The target is a UPF0033 domain-containing protein from a Poribacteria bacterium.

Target sequence: MSDDAQDGPTTVIDARGLQCPMPLVRASQAAKELSEGEWLKVLATDRGSVPDFRAWIDGRAEYELLSQDEETGDDGRTVYIHHVKRV

Starting nanobody, numbered sequentially rather than by an antibody scheme: DVQLVESGGGLVQPGGSLRLSCAASGRFSSGYFMGWFRQAPGKEREFVVAITSDGGTVDAVSLEGRFTISRDNAKNTVYLQINSLRPEDTAVYYCASFIPYDDDDPDDPDDYFYWGQGTLVTVSS

Here is the predicted structure of the unmutated complex.
């Protein structure tokens, strides 16, 4: 029996290089396929994704924004990483 | 960080026209779908019209084309032109923004992420 716990994301959405609102468009489409307890990892390079994901999750009881992180990508651009869970 | 501010509401006579504005602030781009909703006292919020990122429009069939949306990207502003006003158009009008799925219908307010405070339109004889 596989471990159902948070070993890694159910889905990784690579939205780097896409301008807002496209990272959120792809994330929201993927989120409809999540079952309770599953989660997405979304990669973006547009800093506007930070307020977009926050606004999207605010007021939605079925999802939780687990974290929003930043790291520097191989090309020197900031990568914003959004973790969204179906609860 | 993103704000939508409606303006242009007021008291008008039946048969008149009114143009509402929705000014967006922050990093709001033309890539967002924009829509107008309205809410009359004691009723649910009702879809009026939306404009997509490429300029296409979707309007509520029951409103018979009396409501026209347009967008001025240089001013980061969306407009609602209301023609042939009727007493039943009395409502608070809300500007909103959303990011639909490919197959989403823009008439669901639960899909809208950013909302304005509303502007009141009163149509009375």
């Amino acid at each position: 029996m596989s471990d159902d716990a948070q070993d890694g994301p159910t889905t990784v959405i690579d939205a780097r290089g896409l301008q807002c609102p496209m990272p959120l468009v792809r994330a929201s489409q993927a989120a409809k396929e999540l079952s309770e307890g599953e989660w997405l990892k979304v990669l973006a390079t547009d800093r506007g994704s930070v307020p977009d994901f926050r606004a999207w999750i605010d007021g939605r009881a079925e999802y939780e924004l687990l974290s929003q992180d930043e790291e520097t990508g191989d090309d020197g651009r900031t990568v914003y990483i959004h973790h969204v869970k179906r609860v | 960080d993103v704000q939508l501010v409606e303006s242009g509401g007021g008291l008008v006579q039946p048969g008149g026209s009114l143009r509402l504005s929705c000014a967006a602030s922050g990093r709001f781009s033309s890539g967002y779908f924009m829509g107008w909703f309205r809410q009359a006292p004691g009723k649910e919020r009702e879809f009026v019209v939306a404009i997509t990122s490429d300029g296409g429009t979707v309007d509520a069939v029951s409103l018979e084309g009396r409501f026209t949306i347009s967008r001025d990207n240089a001013k980061n502003t969306v407009y609602l032109q209301i023609n042939s006003l009727r007493p039943e158009d009395t409502a608070v009008y809300y500007c909103a923004s959303f990011i639909p799925y490919d197959d989403d219908d823009p008439d669901d307010p639960d899909d809208y992420f950013y909302w304005g405070q509303g502007t009141l339109v009163t149509v009375s004889s």

All structures and binding outcomes described here are computed, and none has been measured.

## Candidate 1

The edit p.Gly31Phe places an aromatic ring in CDR1 of the starting nanobody, which is the initial working design and has no reliably modelled position on the target. In silico, the variant's affinity declines. Its position is equally uncertain, so no contact explains the decline.

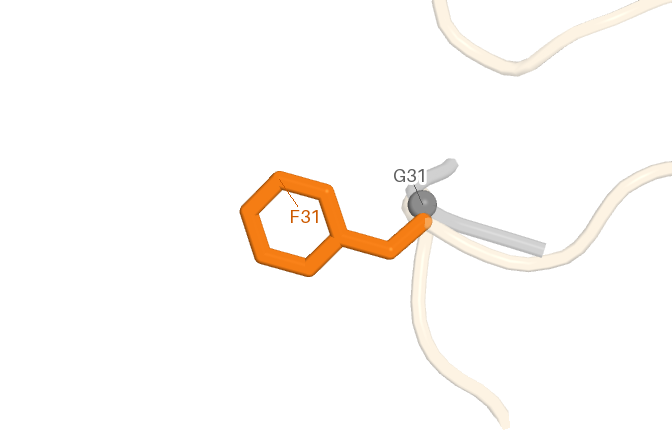
Close-up of p.Gly31Phe, with the old binder overlaid on the new pose and no target residue near enough to draw (in close-ups, old side chains are gray, new ones orange and target residues blue). Throughout, dashed lines are the polar contacts of just the one model drawn; a bond that most other predictions lack is treated as absent in the text.

## Candidate 2

The pair p.Tyr32Asp/p.Tyr101Phe replaces a CDR1 tyrosine with an acid and removes a hydroxyl in CDR3, at positions with no established contacts. Introducing it lowers predicted affinity. The complex remains ill-defined, and the two effects cannot be separated.

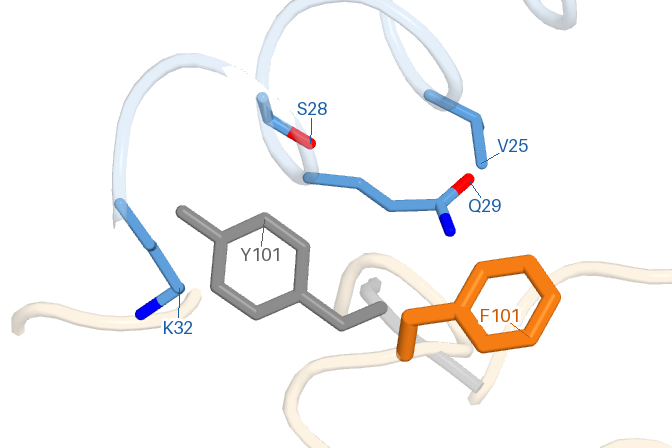
p.Tyr101Phe beside target Val25, Ser28, Gln29 and Lys32.

## Candidate 3

In p.Tyr32Asp/p.Tyr114Phe, the same acid accompanies the loss of a different CDR3 hydroxyl, again without known partners. Given these edits, the model expects diminished binding. No dependable pose emerges. The shared p.Tyr32Asp falls under suspicion, although it is not tested alone.

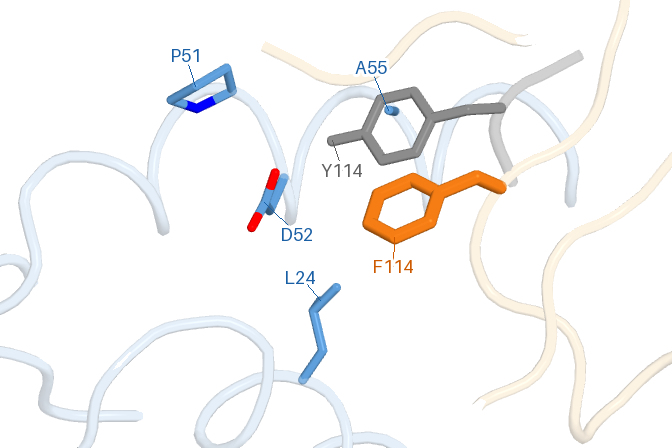
p.Tyr114Phe beside target Leu24, Pro51, Asp52 and Ala55.

## Candidate 4

The edits p.Arg27Gly/p.Tyr112Trp remove a CDR1 charge and enlarge a CDR3 ring, neither of which has assignable contacts. Against the working design, the variant is predicted to be worse. It also fails to settle on the target, leaving the cause unknown.

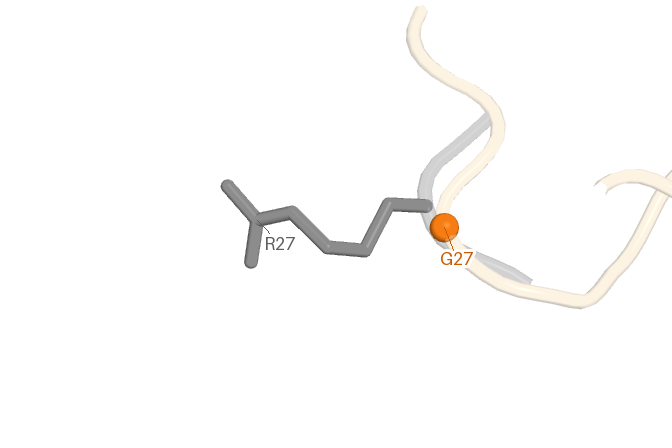
p.Arg27Gly, with the old binder overlaid on the new pose and no target residue in range.

## Candidate 5

The single edit p.Asp110Tyr exchanges an aspartate with no defined partner for an aromatic residue in the acid-rich CDR3. The variant is predicted to bind more tightly and becomes the working design.

A defined complex now appears. Binder Tyr110 rests against target Arg60, makes a backbone hydrogen bond to it, and hydrogen-bonds to target Glu62. Tyrosine plausibly suits this spot because it offers the arginine a broad surface while removing a charge that the glutamate would repel.

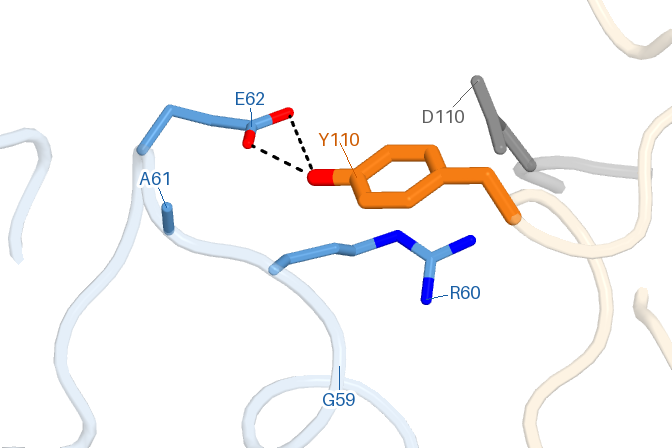
p.Asp110Tyr beside target Gly59, Arg60, Ala61 and Glu62.

## Candidate 6

The pair p.Tyr32Asp/p.Tyr101Ile replaces two rings at the interface. Binder Tyr32 lies against target Cys20, Pro21 and Asp52 and hydrogen-bonds to the last, while binder Tyr101 contacts target Gln29 and Lys32. Here the edits sharply lower predicted binding, and the defined pose disappears. An aspartate at binder position 32 would give up ring packing and face another acid, which may explain why all three variants carrying it fare poorly.

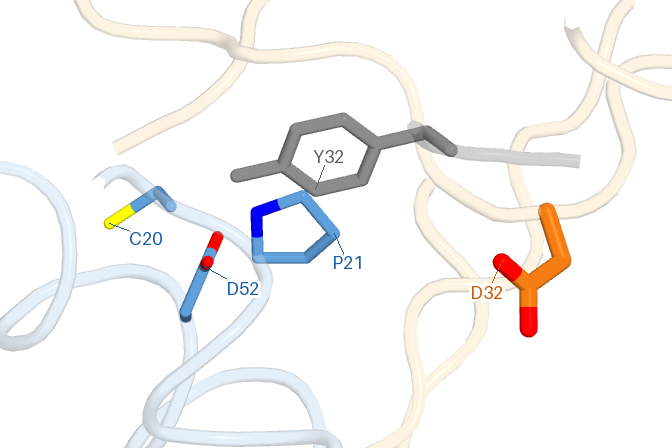
p.Tyr32Asp, overlaid on the earlier pose, with target Cys20, Pro21 and Asp52.

## Candidate 7

The set p.Arg27Asn/p.Ile99Val/p.Tyr101Asn touches three contact points. Binder Arg27 forms a salt bridge with target Asp46, Ile99 sits against target Pro21, Leu24 and Val25, and Tyr101 against target Gln29 and Lys32. Computed affinity falls far below that of the working design, and no reliable pose remains. Losing a charge pair and shrinking two packing residues at once may be too much, but no one edit can be blamed.

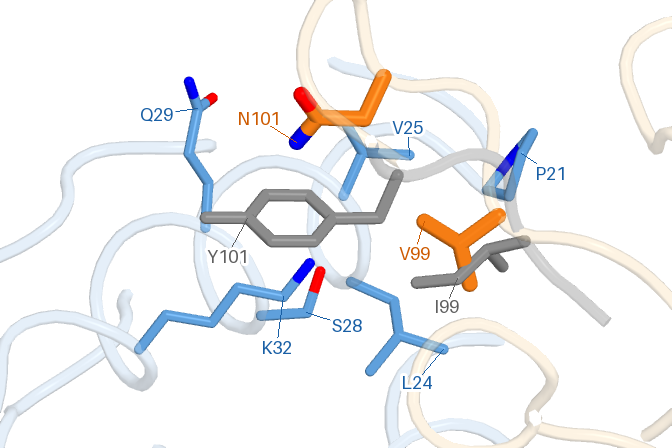
p.Ile99Val/p.Tyr101Asn with target Pro21, Leu24, Val25, Ser28, Gln29 and Lys32.

## Candidate 8

In p.Gly31Tyr/p.Tyr110Arg, the binder's glycine only grazes target Pro21, whereas its tyrosine engages target Arg60 and Glu62. Introducing these edits greatly lowers predicted affinity and leaves the pose uncertain. Arginine could in principle pair with Glu62, but it removes the ring and brings a like charge toward Arg60. Bulk at binder position 31 may also contribute.

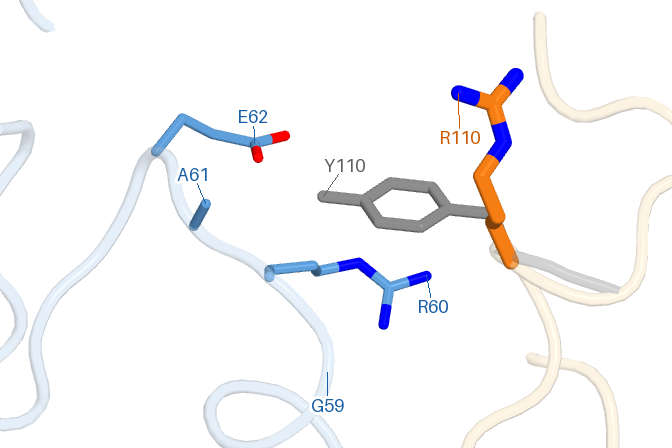
p.Tyr110Arg, overlaid on the earlier pose, with target Gly59, Arg60, Ala61 and Glu62.

## Candidate 9

The edits p.Gly31Arg/p.Ile99Val lengthen the binder residue that grazes target Pro21 and shorten the one lying on target Pro21, Leu24 and Val25. The model expects improved binding, and both edits enter the working design.

Binder Arg31 packs against target Gln19 and hydrogen-bonds to it and to the backbone of target Cys20. Binder Val99 keeps Leu24 and Val25 but releases Pro21, and binder Arg27 gains contact with target Arg47. The new hydrogen bonds are a likely source of the gain, though neither edit is isolated.

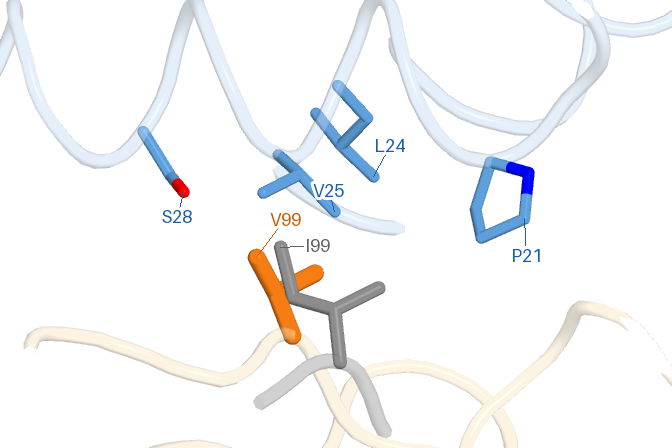
p.Ile99Val with target Pro21, Leu24, Val25 and Ser28.

## Candidate 10

The pair p.Arg27Val/p.Tyr32Met makes two CDR1 residues aliphatic. Binder Arg27 pairs with target Asp46 while lying against the like-charged target Arg47, and binder Tyr32 covers target Cys20, Pro21 and Asp52. Relative to the working design, the prediction is far worse, with no settled pose. Valine cannot form the salt bridge, and methionine cannot replace tyrosine's hydrogen bond to Asp52, so either loss could matter.

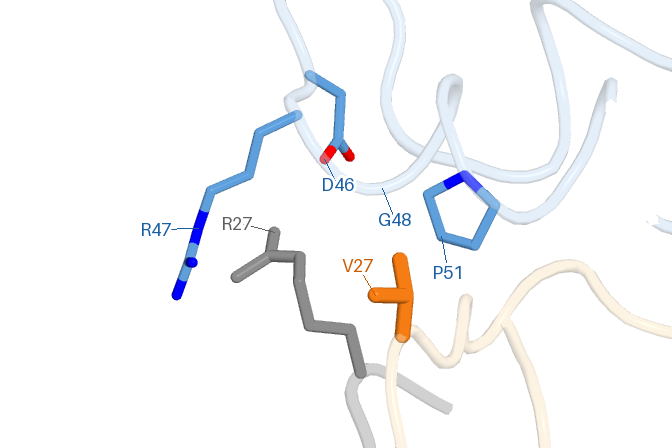
p.Arg27Val, overlaid on the earlier pose, with target Asp46, Arg47, Gly48 and Pro51.

## Candidate 11

With p.Arg27Ser/p.Asp54Ser/p.Tyr101Ser, serine enters each CDR. Binder Arg27 contacts target Asp46 and Arg47, Tyr101 contacts target Gln29 and Lys32, and Asp54 has no lasting partner. The modelled complex is much less tight, and its geometry becomes unreliable. Removing two large contacting side chains without adding bulk elsewhere may be responsible, although an indirect role for binder Asp54 is possible.

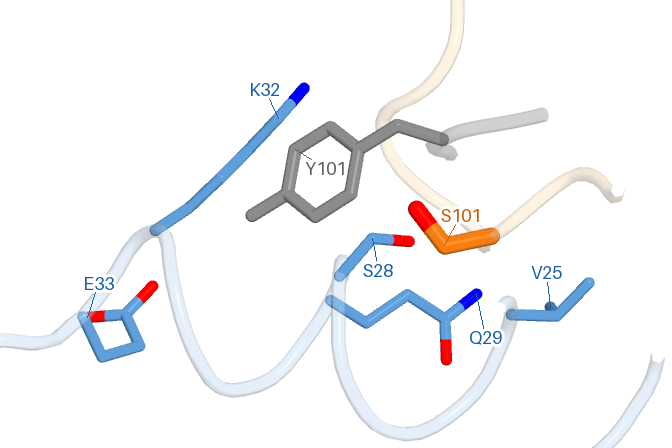
p.Tyr101Ser, overlaid on the earlier pose, with target Val25, Ser28, Gln29, Lys32 and Glu33.

## Candidate 12

The edit p.Arg31Lys preserves the charge of the binder residue that hydrogen-bonds to target Gln19 and the Cys20 backbone. Here it lowers predicted binding steeply, and the pose is lost. Because the edit stands alone, positive charge is evidently insufficient in the model. Arginine's longer reach and flat guanidinium group, with its several hydrogen-bond donors, probably account for the difference.

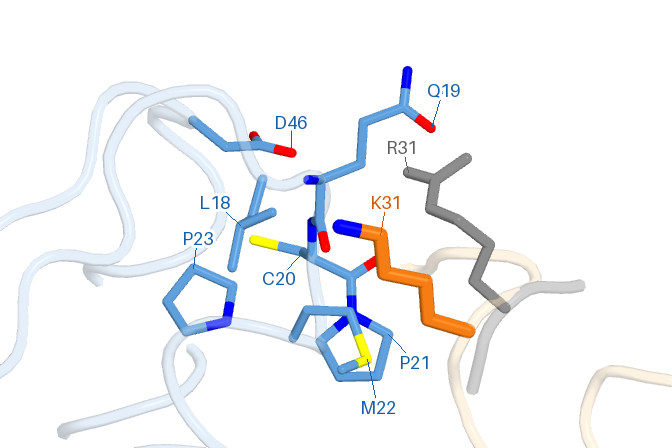
p.Arg31Lys, overlaid on the earlier pose, with target residues including Gln19, Cys20, Pro21 and Asp46.

## Candidate 13

The pair p.Arg31Pro/p.Asp111Thr replaces the same arginine, bonded to target Gln19 and Cys20, and a binder aspartate that only skims target Arg60. In silico, affinity declines markedly, and no trustworthy pose is found. Proline donates no hydrogen bonds and constrains the backbone, making it the likelier cause, though the threonine's share is unknown.

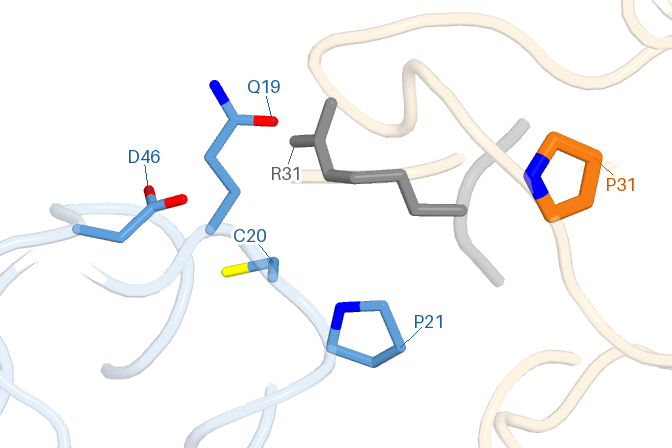
p.Arg31Pro with target Gln19, Cys20, Pro21 and Asp46.

## Candidate 14

The set p.Pro100Gly/p.Tyr101Ser/p.Asp111Trp redistributes bulk within CDR3. Binder Pro100 rests on target Val25, Tyr101 on target Gln29 and Lys32, and Asp111 lightly meets target Arg60. Introducing these edits raises predicted affinity, and all three are carried forward.

Binder Gly100 only brushes Val25 and Gln29, Ser101 packs against and hydrogen-bonds to Gln29, and Trp111 takes over the contact with Lys32. Binder Val99 leaves Val25, reaches target Trp56 and makes a backbone hydrogen bond to target Ser28, while binder Asp104 hydrogen-bonds to Gln29. The loop appears to reseat itself. Tryptophan against the lysine's aliphatic stem may supply packing that was missing when Ser101 appeared in candidate 11.

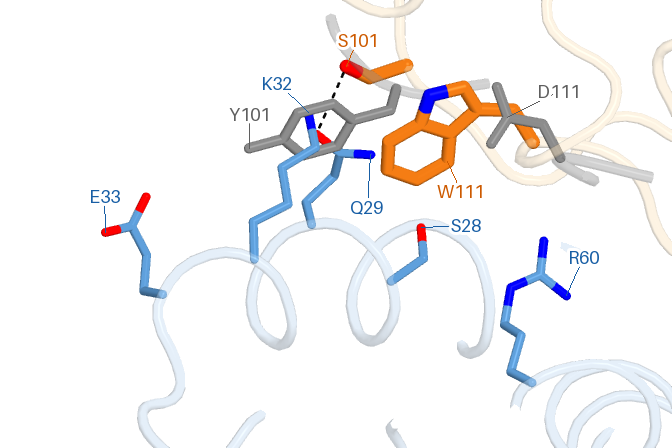
p.Tyr101Ser/p.Asp111Trp with target Ser28, Gln29, Lys32, Glu33 and Arg60.

## Candidate 15

The edits p.Val99Ile/p.Phe113Tyr add a methyl group and a hydroxyl. Both original binder residues contact target Leu24 and Trp56, with Val99 also bonded to Ser28 and Phe113 also touching Asp52 and Ala55. The model expects greatly diminished binding and no longer places the binder reliably. Isoleucine was accommodated before CDR3 changed, so the patch may now be too crowded for it, or the hydroxyl may be buried without a partner.

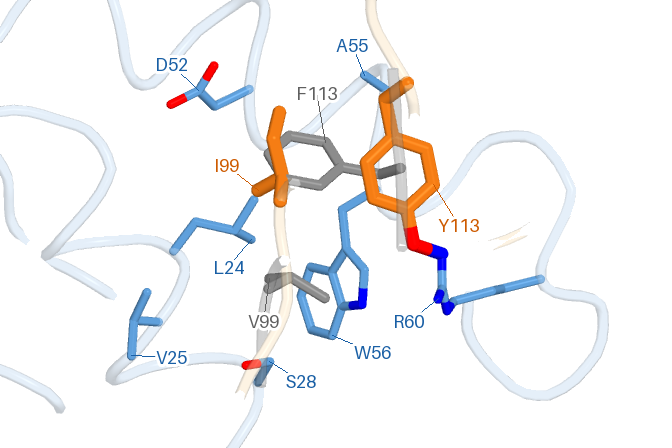
p.Val99Ile/p.Phe113Tyr with target Leu24, Val25, Ser28, Asp52, Ala55, Trp56 and Arg60.

## Candidate 16

In p.Arg31His/p.Tyr114Leu, the binder's arginine contacts target Gln19 and the Cys20 backbone. Its tyrosine packs against target Asp52 and Ala55 and hydrogen-bonds to Asp52 and to the backbone of Pro51 and Asp52. The variant is predicted to be worse than the working design.

Binder His31 makes only glancing contact with target Gln19 and Pro21, as does Leu114 with Ala55. Binder Ser101 loses its hydrogen bond to target Gln29. A new backbone hydrogen bond between binder Tyr112 and target Arg60 apparently cannot offset these losses.

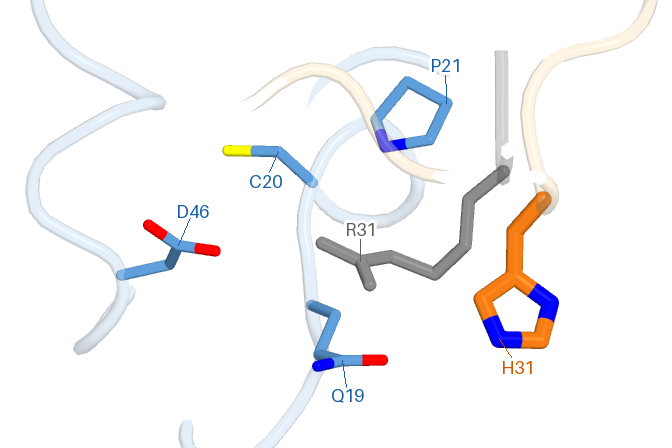
p.Arg31His with target Gln19, Cys20, Pro21 and Asp46.

## Candidate 17

The pair p.Arg27Ser/p.Phe28Ile replaces the binder arginine that sits by target Asp46 and Arg47, along with a phenylalanine that has no persistent contact. The complex is predicted to bind more tightly, and this variant becomes the working design.

Binder Ser27 lightly touches target Gly48, Pro51 and Asp52, Ile28 still has no steady partner, and framework Val2 now packs against target Pro51. Relief of repulsion from Arg47 may outweigh the lost salt bridge. Every earlier variant lacking Arg27 fared worse, including one with serine, so the result probably depends on the accompanying edits or the remodelled CDR3.

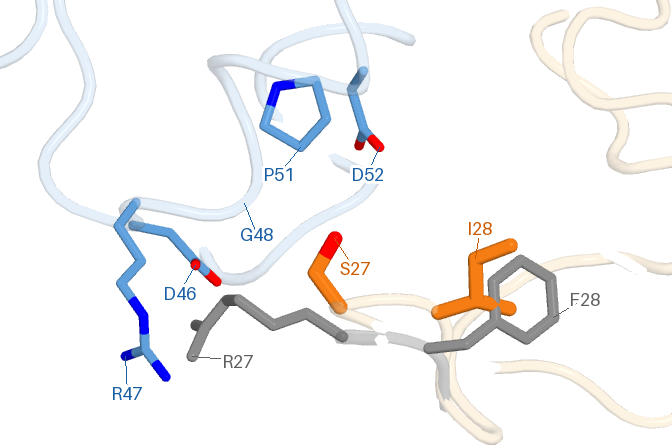
p.Arg27Ser/p.Phe28Ile with target Asp46, Arg47, Gly48, Pro51 and Asp52.

## Candidate 18

The edits p.Asp105Glu/p.Pro109Glu alter two CDR3 residues without stable target contacts. Here they lower predicted binding substantially.

Binder Glu105 remains unengaged and Glu109 just reaches target Arg60, but the whole pose shifts. Binder Val99 gains target Pro21, Asp108 pairs with target Lys32, and Tyr110 hydrogen-bonds to the target Ser28 backbone. Meanwhile, binder Val2, Arg31 and Tyr32 lose their packing against target Pro51, Gln19 and Cys20, respectively. The proline may have held the loop in a favorable shape.

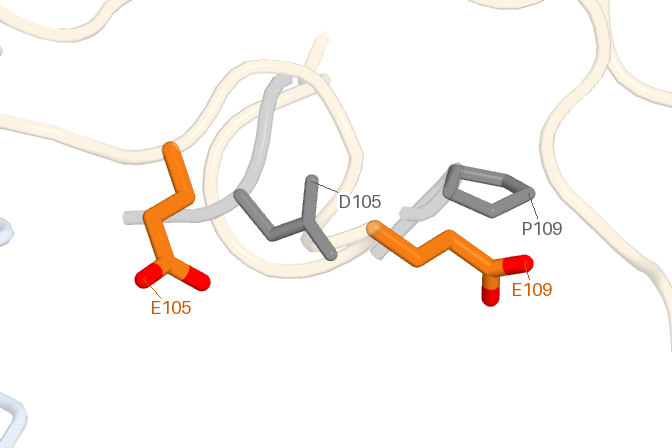
p.Asp105Glu/p.Pro109Glu, with no target residue near enough to draw.

## Candidate 19

The pair p.Asp105Glu/p.Pro106Ala likewise changes two CDR3 residues that lack lasting partners. In silico, affinity declines relative to the working design.

Binder Glu105 forms a salt bridge with target Lys32, but binder Asp104 loses its own, so one charge pair merely replaces another. Ala106 makes no steady contact, and binder Val99 loses both its hydrogen bond to target Ser28 and its packing against target Trp56. Removing the proline may loosen the loop, although p.Asp105Glu, shared with the previous candidate, could contribute to both declines.

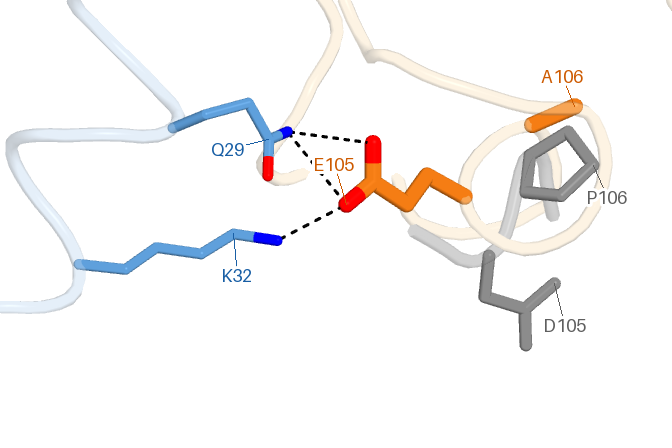
p.Asp105Glu/p.Pro106Ala with target Gln29 and Lys32.

## What the predictions favor

The best design overall is candidate 17, which carries p.Arg27Ser/p.Phe28Ile/p.Gly31Arg/p.Ile99Val/p.Pro100Gly/p.Tyr101Ser/p.Asp110Tyr/p.Asp111Trp. Its predicted binding is far better than that of the starting nanobody, although its interface is modelled with only moderate confidence.

Final sequence: DVQLVESGGGLVQPGGSLRLSCAASGSISSRYFMGWFRQAPGKEREFVVAITSDGGTVDAVSLEGRFTISRDNAKNTVYLQINSLRPEDTAVYYCASFVGSDDDDPDDPYWYFYWGQGTLVTVSS

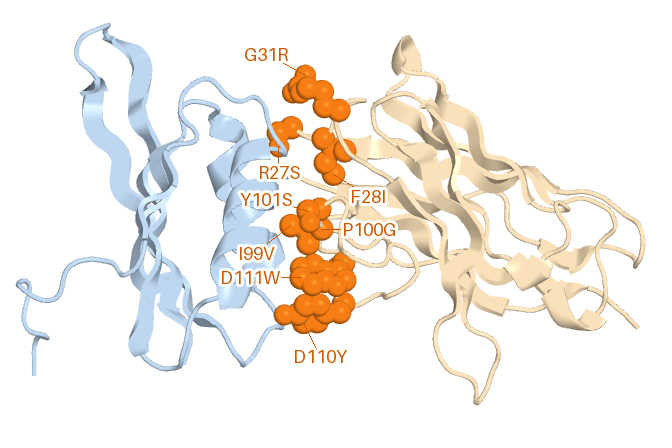
The final complex, with the target in pale blue, the binder in pale orange and side chains that differ from the start as orange spheres.

The predictions favor compact hydrophobic side chains, binder Val99 and Phe113, against target Leu24 and Trp56. Around this core they favor tyrosines that combine packing or polar contacts with hydrogen bonding: binder Tyr32 and Tyr114 at target Asp52, and Tyr110 at target Arg60 and Glu62. Arginine is preferred at binder position 31, facing target Gln19 and the Cys20 backbone. On the target's Gln29 and Lys32, a small binder Ser101 works in combination with Gly100, Trp111 and the Asp104 salt bridge. Binder Val2 adds packing against target Pro51, and serine suffices at position 27 in this setting. The best-isolated evidence concerns Tyr110 and Arg31, since the other edits come in groups.

The predictions argue against lysine at binder position 31 and, less directly, against an acid facing target Asp52, arginine beside target Arg60, and extra bulk or polarity in the hydrophobic core. They also caution against replacing binder Pro106 or Pro109, which may shape CDR3 without steadily touching the target.